Shaping an antibody interface against RimO

A glutamate projects from a helix in the N-terminal MTTase domain of Campylobacter jejuni RimO, the methylthiotransferase of ribosomal protein uS12. That domain is our target, and both chains of the starting antibody Fv meet at this glutamate.

Target sequence: SKLYLMSLGCNKNLVDSEIMLGHLSAYELCDEPSKADVLIVNTCGFIDSAKKESINAILDLHEQRKKDSLLVVTGCLMQRYREELMKELPEVDLFTGVGDYERIDEMILKKTN

Starting antibody: VH: QVQLQESGPGLVKPSETLSLTCTVSGFTDNYIYIHWVRQAPGKGLEWLGVISTDGNTNYNTPFTSRLTISVDTSKNQFSLKLSSVTAADTAVYYCARLATSGLDHWGQGTLVTVSS VL: EIVLTQSPDFQSVTPKEKVTITCRASQSVFIRLHWYQQKPDQSPKLLIKHIDVLMSGIPSRFSGSGSGTDFTLTINSLEAEDAATYYCQQLDLSSATFGQGTKLEIK

Co-folded model of the target and the binder:
Amino acid sequence: SKLYLMSLGCNKNLVDSEIMLGHLSAYELCDEPSKADVLIVNTCGFIDSAKKESINAILDLHEQRKKDSLLVVTGCLMQRYREELMKELPEVDLFTGVGDYERIDEMILKKTN
Amino acid sequence: QVQLQESGPGLVKPSETLSLTCTVSGFTDNYIYIHWVRQAPGKGLEWLGVISTDGNTNYNTPFTSRLTISVDTSKNQFSLKLSSVTAADTAVYYCARLATSGLDHWGQGTLVTVSS
Amino acid sequence: EIVLTQSPDFQSVTPKEKVTITCRASQSVFIRLHWYQQKPDQSPKLLIKHIDVLMSGIPSRFSGSGSGTDFTLTINSLEAEDAATYYCQQLDLSSATFGQGTKLEIK
């Protein structure tokens, strides 16, 4: 299975993305969203401009992705805006929070079964 | 560079089937969405439906009984068939590609006239 | 079903003026609202995605704003080449709806 990962925002998100990738070693990384079976957006939402960038990135990836792929949103945007995003982005298949990165592979597997 | 080109007969008789082809070239993506949109003379844009590379479709509600959209991936061709046409189906027909957001690539459009 | 209603249907405008076109959705579309320009005898051209993101190559005099159900396209200093019909659109993978269009003519 192919994995597309987009890491937005700060240096902490880059580190968290690398940790998540360590738990997703069974996947083949790809650089095209339209080829991926799983797409993960590691979001930033600490400031309003980062929130807007993250939301636009999520919607852009949804429009590019395969219909049977899994769109996963994680990162600090979820800390402040979880309920709003779950309501407004039904396109997203799985929302995870900061701290779920060690279990990300299990959460993805449950959603695909 | 992505290019879309519509083709098909310019004249169709009432009660017959309108049949058009959209040929897509210059793209590097293996998975795309093609939308069909029409515009009657002097009128606005009307969305007809969408198809993905794997053949999943969705049609605008008024057209569900008459519209078929299909794909032949070996030829990079997407087809539209609209059955039981009337003069109200006279329009310019466009295919358009969804890439990163919105319909950012459009064909030139082809006029189809429904007339006896 | 989502209905998009534009206002006005038609506007005759003088160059250099600020032009505002509105689009109202019958239910919330979040940020899934796009704007297109169509010049006579041409295919539509995507101007703005997701309410306010200008597409590459679109002049900065164009801008978008709004939220949820109420959206606005603004041309800050109209140029003669902007004479066209403008459409708002709600779009996702499963469906799309266009507004009825707003035609701008130059006085």
């Amino acid at each position: 299975s192919k994995l597309y990962l987009m890491s937005l925002g700060c240096n902490k998100n880059l580190v968290d993305s690398e940790i998540m990738l360590g738990h997703l070693s069974a996947y083949e990384l790809c650089d095209e969203p339209s080829k991926a079976d799983v797409l993960i957006v590691n979001t930033c939402g600490f400031i309003d401009s980062a929130k807007k960038e993250s939301i636009n990135a999520i919607l852009d990836l949804h429009e590019q992705r395969k219909k049977d792929s899994l769109l996963v949103v994680t990162g600090c945007l979820m800390q402040r805006y979880r309920e709003e995003l779950m309501k407004e982005l039904p396109e997203v298949d799985l929302f995870t929070g900061v701290g779920d990165y060690e279990r990300i592979d299990e959460m993805i597997l449950k959603k695909t079964n | 560079q992505v290019q879309l080109q519509e083709s098909g007969p310019g004249l169709v008789k009432p009660s017959e089937t309108l049949s058009l082809t959209c040929t897509v070239s210059g793209f590097t993506d293996n998975y795309i969405y093609i939308h069909w949109v029409r515009q009657a003379p002097g009128k606005g844009l009307e969305w007809l439906g969408v198809i993905s590379t794997d053949g999943n479709t969705n049609y605008n509600t008024p057209f569900t009984s008459r519209l078929t959209i299909s794909v032949d991936t070996s030829k990079n061709q997407f087809s539209l068939k609209l059955s039981s046409v009337t003069a109200a189906d006279t329009a310019v027909y466009y295919c358009a590609r969804l890439a990163t957001s919105g319909l950012d690539h459009w064909g030139q459009g082809t006029l189809v006239t429904v007339s006896s | 079903e989502i209905v998009l209603t534009q206002s006005p249907d038609f506007q005759s405008v003088t160059p250099k003026e600020k032009v505002t076109i509105t689009c109202r959705a019958s239910q919330s579309v979040f940020i899934r609202l796009h704007w297109y320009q169509q010049k006579p005898d041409q295919s539509p051209k995507l101007l703005i995605k997701h309410i306010d993101v200008l597409m590459s190559g679109i002049p900065s005099r164009f801008s978008g704003s709004g939220s949820g159900t109420d959206f606005t396209l603004t041309i800050n200093s109209l140029e003669a080449e902007d004479a066209a019909t403008y459409y708002c659109q709600q779009l996702d993978l499963s469906s799309a709806t266009f507004g009825q269009g707003t035609k701008l003519e130059i006085k």

Every structure and effect described here comes from computational prediction, and none has experimental confirmation. Antibody residues are marked HC for heavy chain or LC for light chain, and unmarked residues belong to the target. Numbering runs sequentially along each chain.

At the start, the third HC and LC loops surround target Glu63. LC Phe30 and LC Ile31 cover a hydrophobic patch made of Ile55, Leu59 and Leu89, while LC Arg32, LC Lys49 and LC Asp52 form salt bridges with Glu91, Asp60 and Lys52, respectively. Each variant is built on, and compared with, the best design so far, called the parent sequence.

1. The swaps are HC asparagine 30 to serine and HC asparagine 56 to aspartate. In summary, the prediction is an improvement. HC Asn56, in CDR-H2, rests against Lys67, and the similarly shaped aspartate keeps that contact while adding a salt bridge. HC position 30 only grazes the target either way, and HC Tyr31 loses its hydrogen bond to the Lys67 backbone. The new charge pair is a plausible cause, though it is not tested alone. Both swaps carry forward.

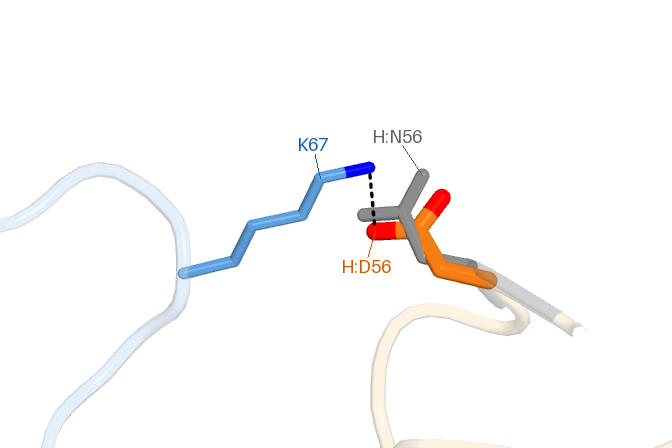
HC asparagine 56 to aspartate beside Lys67, with the old side chain gray, the new one orange and the target blue. The close-ups each come from a single predicted structure, whose polar contacts are dashed; some don't hold up in repeat predictions, and the text doesn't count them.

2. HC tyrosine 31 goes to asparagine, HC alanine 99 to threonine and LC leucine 91 to lysine. Predicted affinity improves over the parent sequence. LC Leu91, in CDR-L3, hardly reaches Glu63, whereas lysine forms a salt bridge with it. HC Thr99 and HC Thr100 also gain hydrogen bonds to Glu63. These polar partners seem to outweigh the losses, which include the packing of HC Tyr31 against Ser34 and Lys66. All three swaps join the parent sequence.

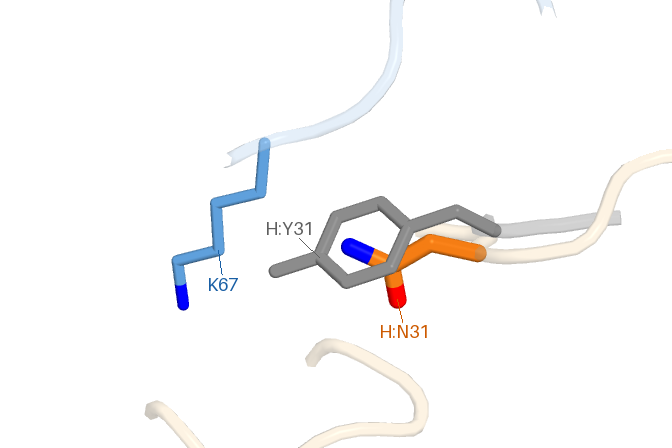
HC tyrosine 31 to asparagine near Lys67, with the old binder laid onto the new pose.

3. LC valine 53 goes to threonine, and LC lysine 91 back to leucine. The modelled binder is likely far looser than the parent sequence, which stays in place. The salt bridge to Glu63 disappears, along with the hydrogen bonds that residue receives from HC Thr99 and HC Thr100. LC position 53 merely brushes Asn56 before and after, so removing the positive charge beside Glu63 is the likelier cause.

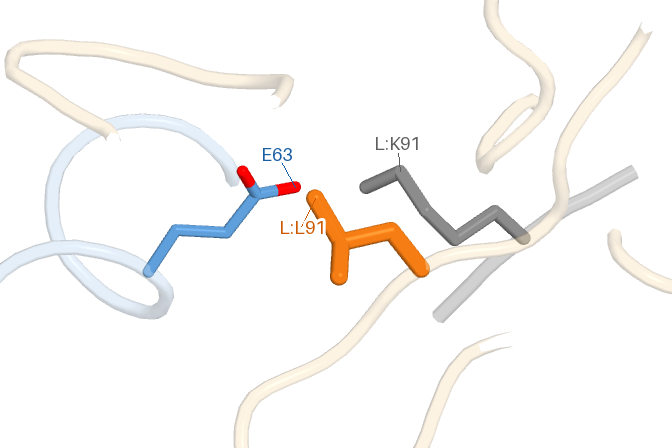
LC lysine 91 to leucine beside target Glu63.

4. The swaps are HC threonine 100 to glycine and LC leucine 93 to asparagine. Against the parent sequence, the computed outcome is positive for binding. LC Asn93 replaces nonpolar contact with His62 and Glu63 by a hydrogen bond to His62. HC Gly100 gives up threonine's hydrogen bonds to Asp60 and Glu63, and its neighbors also lose bonds to Glu63. In exchange, HC Ser101 bonds to Asp60 through its backbone, and HC Tyr33 to the backbone of Arg65. Glycine may let CDR-H3 settle differently. Both swaps are kept.

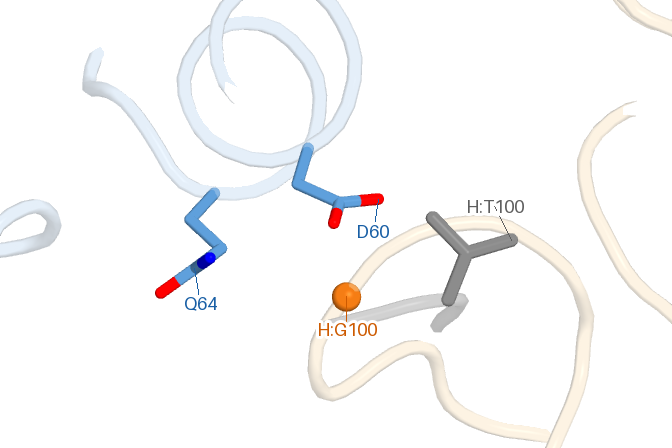
HC threonine 100 to glycine near Asp60 and Gln64, with the old binder laid onto the new pose.

5. HC tyrosine 33 goes to leucine and HC serine 101 to asparagine. The predicted outcome is a large loss of affinity. Leucine has no hydroxyl and loses the hydrogen bond to the Arg65 backbone, while HC Asn101 engages Gln64 in place of Asp60. A salt bridge gained between HC Asp56 and Lys67 apparently cannot compensate. Either swap could be responsible, and neither is kept.

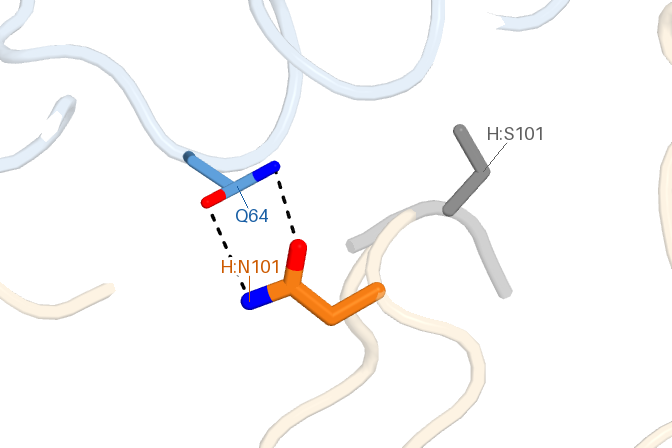
HC serine 101 to asparagine beside Gln64, with the old binder laid onto the new pose.

6. This variant changes HC tyrosine 33 to arginine and LC arginine 32 to threonine. The prediction amounts to a major setback. No reliable binding pose emerges, so we can reason only from the old contacts. LC Arg32 lies against Leu59, hydrogen-bonds to the Glu88 backbone and pairs with Glu91, a combination that short, neutral threonine is unlikely to reproduce. The tyrosine that bonds to Arg65 is gone as well.

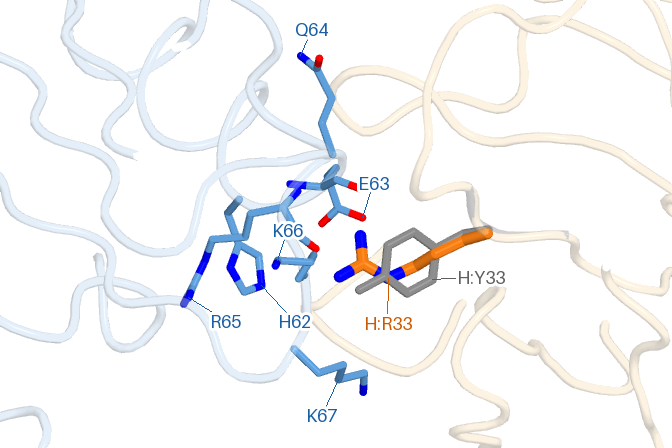
HC tyrosine 33 to arginine, laid onto the earlier pose beside target residues His62 through Lys67.

7. HC threonine 99 goes to arginine and LC asparagine 93 to aspartate. Predicted affinity diminishes relative to the parent sequence. Aspartate keeps the hydrogen bond to His62 but brings a negative charge close to Glu63, which suggests repulsion. HC position 99 only skims Gln64 with either side chain, although nearby HC Ser101 loses its backbone bond to Asp60. The parent sequence is unchanged.

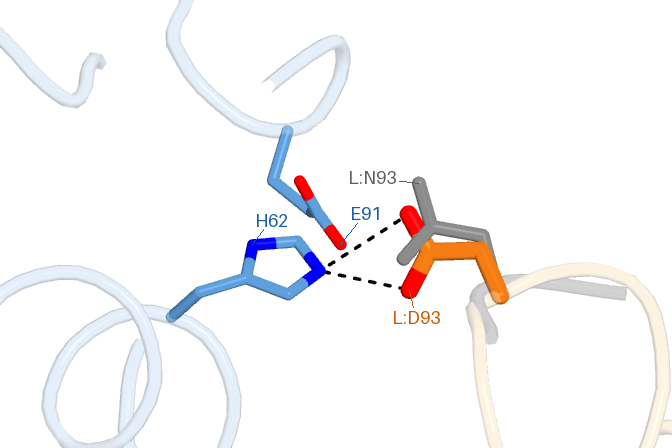
LC asparagine 93 to aspartate, with target His62 and Glu91.

8. The swaps are HC tyrosine 33 to glutamine, LC arginine 32 to histidine and LC lysine 91 to arginine. We expect a much looser binder than the parent sequence. The antibody cannot be placed with confidence, so its new contacts are unknown. Histidine is shorter than arginine and mostly uncharged, making it a doubtful partner for Glu91. The partners of Arg65 and Glu63 change too, so the cost cannot be assigned to one swap.

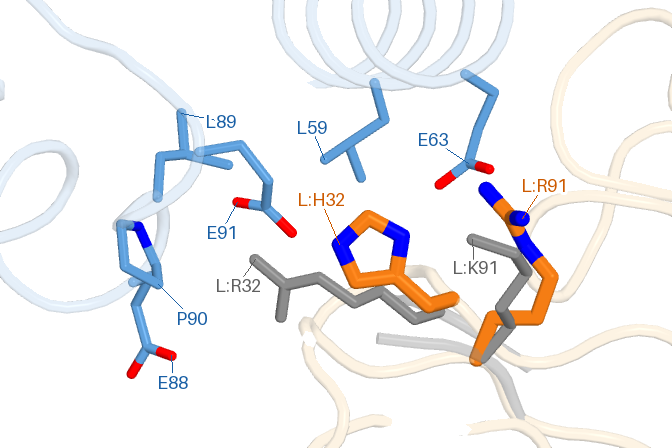
LC arginine 32 to histidine and LC lysine 91 to arginine, laid onto the earlier pose near target Leu59, Glu63, Glu88 and Glu91.

9. HC leucine 98 goes to serine and HC glycine 100 to histidine. The computed effect is strongly negative for binding. Both positions actually gain contact, as HC Ser98 hydrogen-bonds to Glu63 and HC His100 leans on Asp60, while HC Ser101 loses its backbone bond to Asp60. A disturbed CDR-H3 conformation is possible, but the contacts do not readily explain so large a drop.

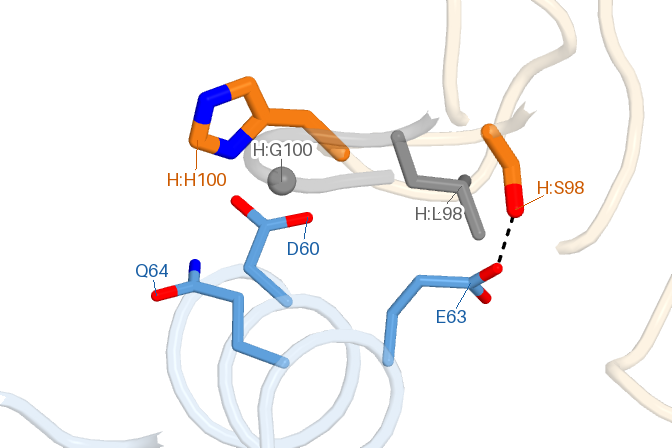
HC glycine 100 to histidine and HC leucine 98 to serine, with Asp60, Glu63 and Gln64.

10. Here HC aspartate 54 goes to arginine, HC glycine 100 to alanine and LC isoleucine 31 to leucine. The prediction is a steep loss of affinity. HC Arg54 finds a salt bridge with Asp68 but sits near the like charge of Lys66. HC Ala100 presses against Gln64, and HC Ser101 loses its hydrogen bonds to Asp60. LC Leu31, branched differently from isoleucine, keeps Lys52 and Ile55 but misses Leu59. Each swap may contribute.

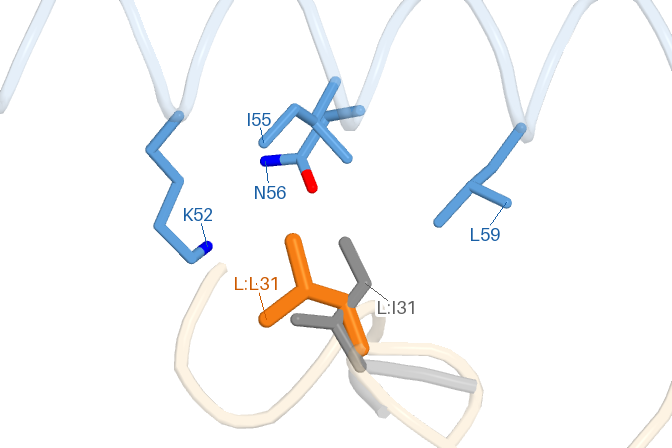
LC isoleucine 31 to leucine among Lys52, Ile55, Asn56 and Leu59.

11. LC isoleucine 31 goes to leucine, this time with LC aspartate 52 to leucine. Overall, the pair is a severe predicted setback, and the modelled complex is too uncertain to read. In the parent sequence, LC Ile31 sits against Lys52, Ile55 and Leu59, and LC Asp52 pairs with target Lys52. Leucine cannot form that salt bridge, which may compound the reduced packing seen in variant 10.

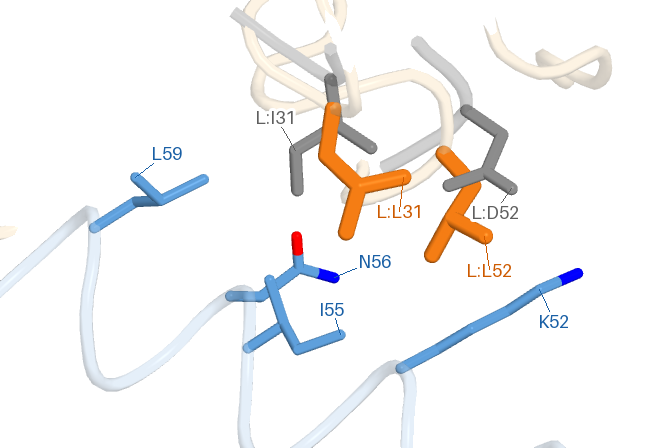
LC isoleucine 31 to leucine and LC aspartate 52 to leucine, with target Lys52, Ile55, Asn56 and Leu59.

12. The swaps are HC threonine 99 to glutamine and LC phenylalanine 30 to glycine. Modelled affinity falls far below that of the parent sequence, and there is no trustworthy pose. The ring of LC Phe30 normally covers Ile55, Glu88 and Leu89, and glycine leaves nothing to bury that surface. Because HC Thr99 makes so little contact, the missing ring is the more probable cause.

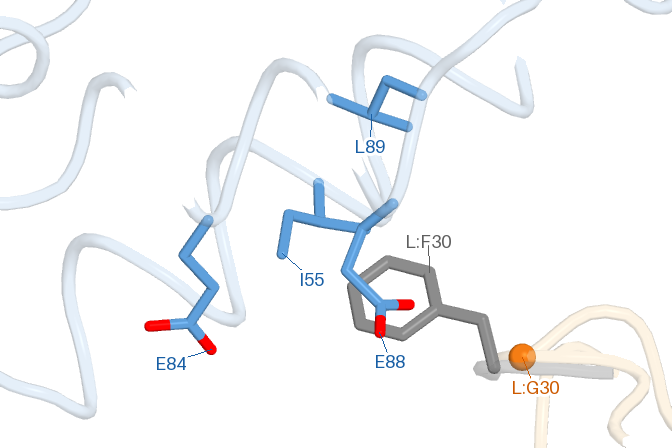
LC phenylalanine 30 to glycine, with Ile55, Glu84, Glu88 and Leu89.

13. LC isoleucine 31 goes to tyrosine, LC aspartate 52 to tyrosine and LC valine 53 to glutamine. The binder is predicted to be looser than the parent sequence. LC Tyr31 contacts Lys52 and Ile55 but not Leu59, and LC Tyr52 lies against target Lys52 without pairing with its charge. LC His50 loses its backbone bond to that lysine, while LC Gln53 stays peripheral. Aromatic bulk seems a poor substitute for matched shape and charge.

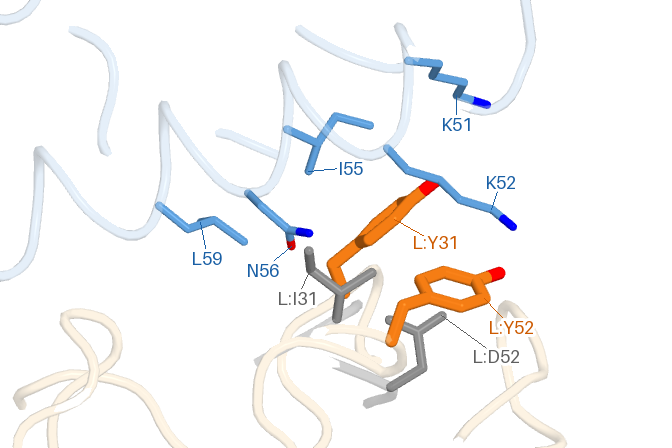
LC isoleucine 31 to tyrosine and LC aspartate 52 to tyrosine near target Lys52, Ile55 and Leu59.

14. This variant takes HC threonine 99 to leucine, LC aspartate 92 to serine and LC asparagine 93 to threonine. The computed comparison is negative for binding. Neither HC Leu99 nor LC Ser92 holds a lasting target contact. LC Thr93 touches His62 and Glu91 but lacks the hydrogen bond to His62. That loss, with lapsed contacts from LC Ile31 and LC His50 to Lys52, may outweigh a salt bridge gained between HC Asp56 and Lys67.

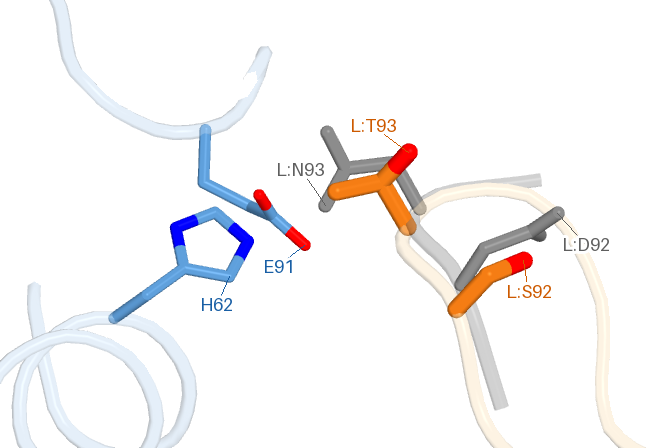
LC asparagine 93 to threonine and LC aspartate 92 to serine, with target His62 and Glu91.

15. HC threonine 99 goes to glutamine and LC arginine 32 to tyrosine. A large loss of affinity is predicted, and the antibody finds no dependable position on the target. Tyrosine could in principle cover Leu59, but it offers Glu91 no positive charge. This fits a need for arginine here, although HC Gln99 also appears in variant 12 and may carry its own cost.

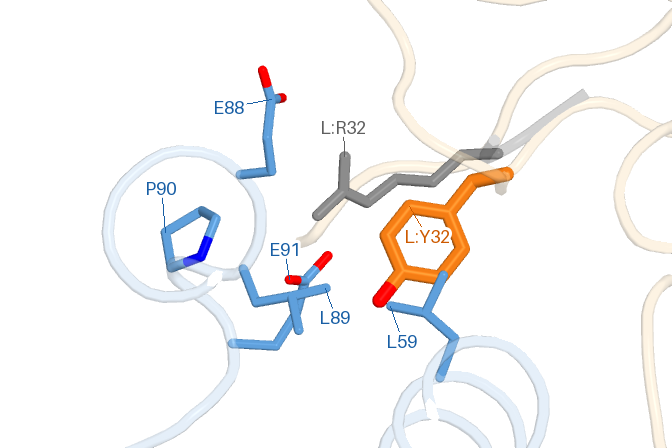
LC arginine 32 to tyrosine, laid onto the earlier pose near Leu59 and Glu88 through Glu91.

16. The swaps are HC threonine 99 to arginine and LC lysine 91 to arginine. In sum, the computed result is a major setback. LC Arg91 retains the salt bridge with Glu63 but not lysine's close packing, and HC Arg99 has no stable contact. Since HC Arg99 accompanies a smaller decline in variant 7, the broad guanidinium group may fit poorly at LC position 91. The contacts alone explain little of this drop.

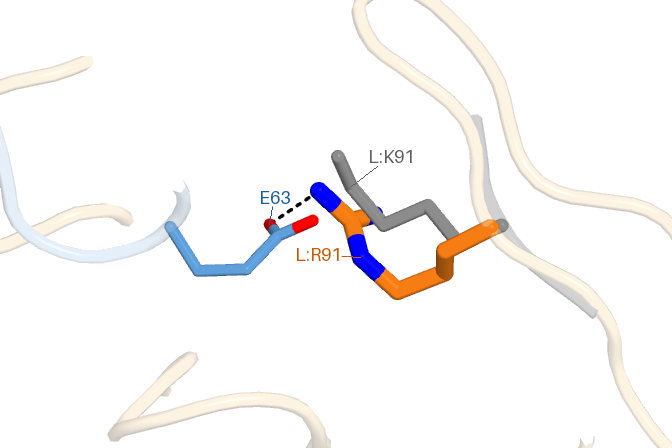
LC lysine 91 to arginine beside target Glu63.

17. HC tyrosine 33 goes to asparagine and LC arginine 32 to serine. Expected affinity is greatly diminished versus the parent sequence, and the binding geometry is unresolved. Both replacements are much shorter, so they probably cannot reach the Arg65 backbone or the Glu88 and Glu91 region. As in variants 6 and 8, the two positions change together and their effects cannot be separated.

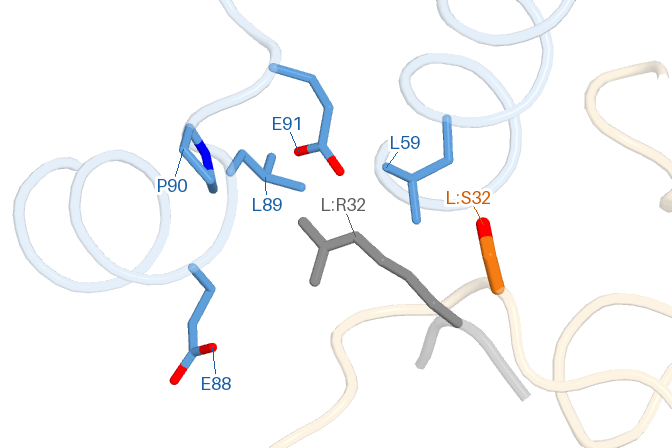
LC arginine 32 to serine, laid onto the earlier pose near Leu59 and Glu88 through Glu91.

The best design overall is variant 4, which has a confidently modelled interface and is predicted to bind far better than the start. It carries HC Ser30, HC Asn31, HC Asp56, HC Thr99, HC Gly100, LC Lys91 and LC Asn93.

Final sequence: VH: QVQLQESGPGLVKPSETLSLTCTVSGFTDSNIYIHWVRQAPGKGLEWLGVISTDGDTNYNTPFTSRLTISVDTSKNQFSLKLSSVTAADTAVYYCARLTGSGLDHWGQGTLVTVSS VL: EIVLTQSPDFQSVTPKEKVTITCRASQSVFIRLHWYQQKPDQSPKLLIKHIDVLMSGIPSRFSGSGSGTDFTLTINSLEAEDAATYYCQQKDNSSATFGQGTKLEIK

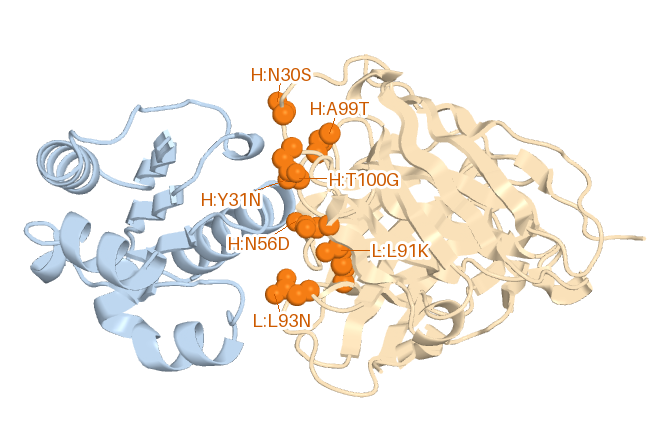
The whole final complex, with the target pale blue, the binder pale orange and side chains that differ from the start as orange spheres.

What does this target want from a binder? Because the swaps come in groups, the preference at any one position is an inference. The predictions favor complementary charges: LC Lys91 against Glu63, LC Arg32 against Glu91 and LC Asp52 against Lys52, alongside the unvaried LC Lys49 against Asp60. Over the hydrophobic patch of Ile55, Leu59 and Leu89, they favor the aromatic ring of LC Phe30 and the beta-branched shape of LC Ile31.

Around these, the predictions favor neutral hydrogen-bonding groups, with LC Asn93 at His62, HC Ser101 at Asp60 and HC Tyr33 at the Arg65 backbone, while LC His50 bonds to Asn56. Glycine appears to suit HC position 100. Elsewhere in the final model, HC Ser30 bonds to Glu32, HC Asn31 meets Ser34 and Lys66, and HC Asp56 rests on Lys67, forming a salt bridge only in some variants.

The predictions disfavor removing the LC charge pairs, stripping cover from the hydrophobic patch, placing an acid beside Glu63, and CDR-H3 changes that loosen the hold on Asp60. Even conservative swaps, such as lysine to arginine at LC position 91 or isoleucine to leucine at LC position 31, appear only in variants predicted to bind far more weakly.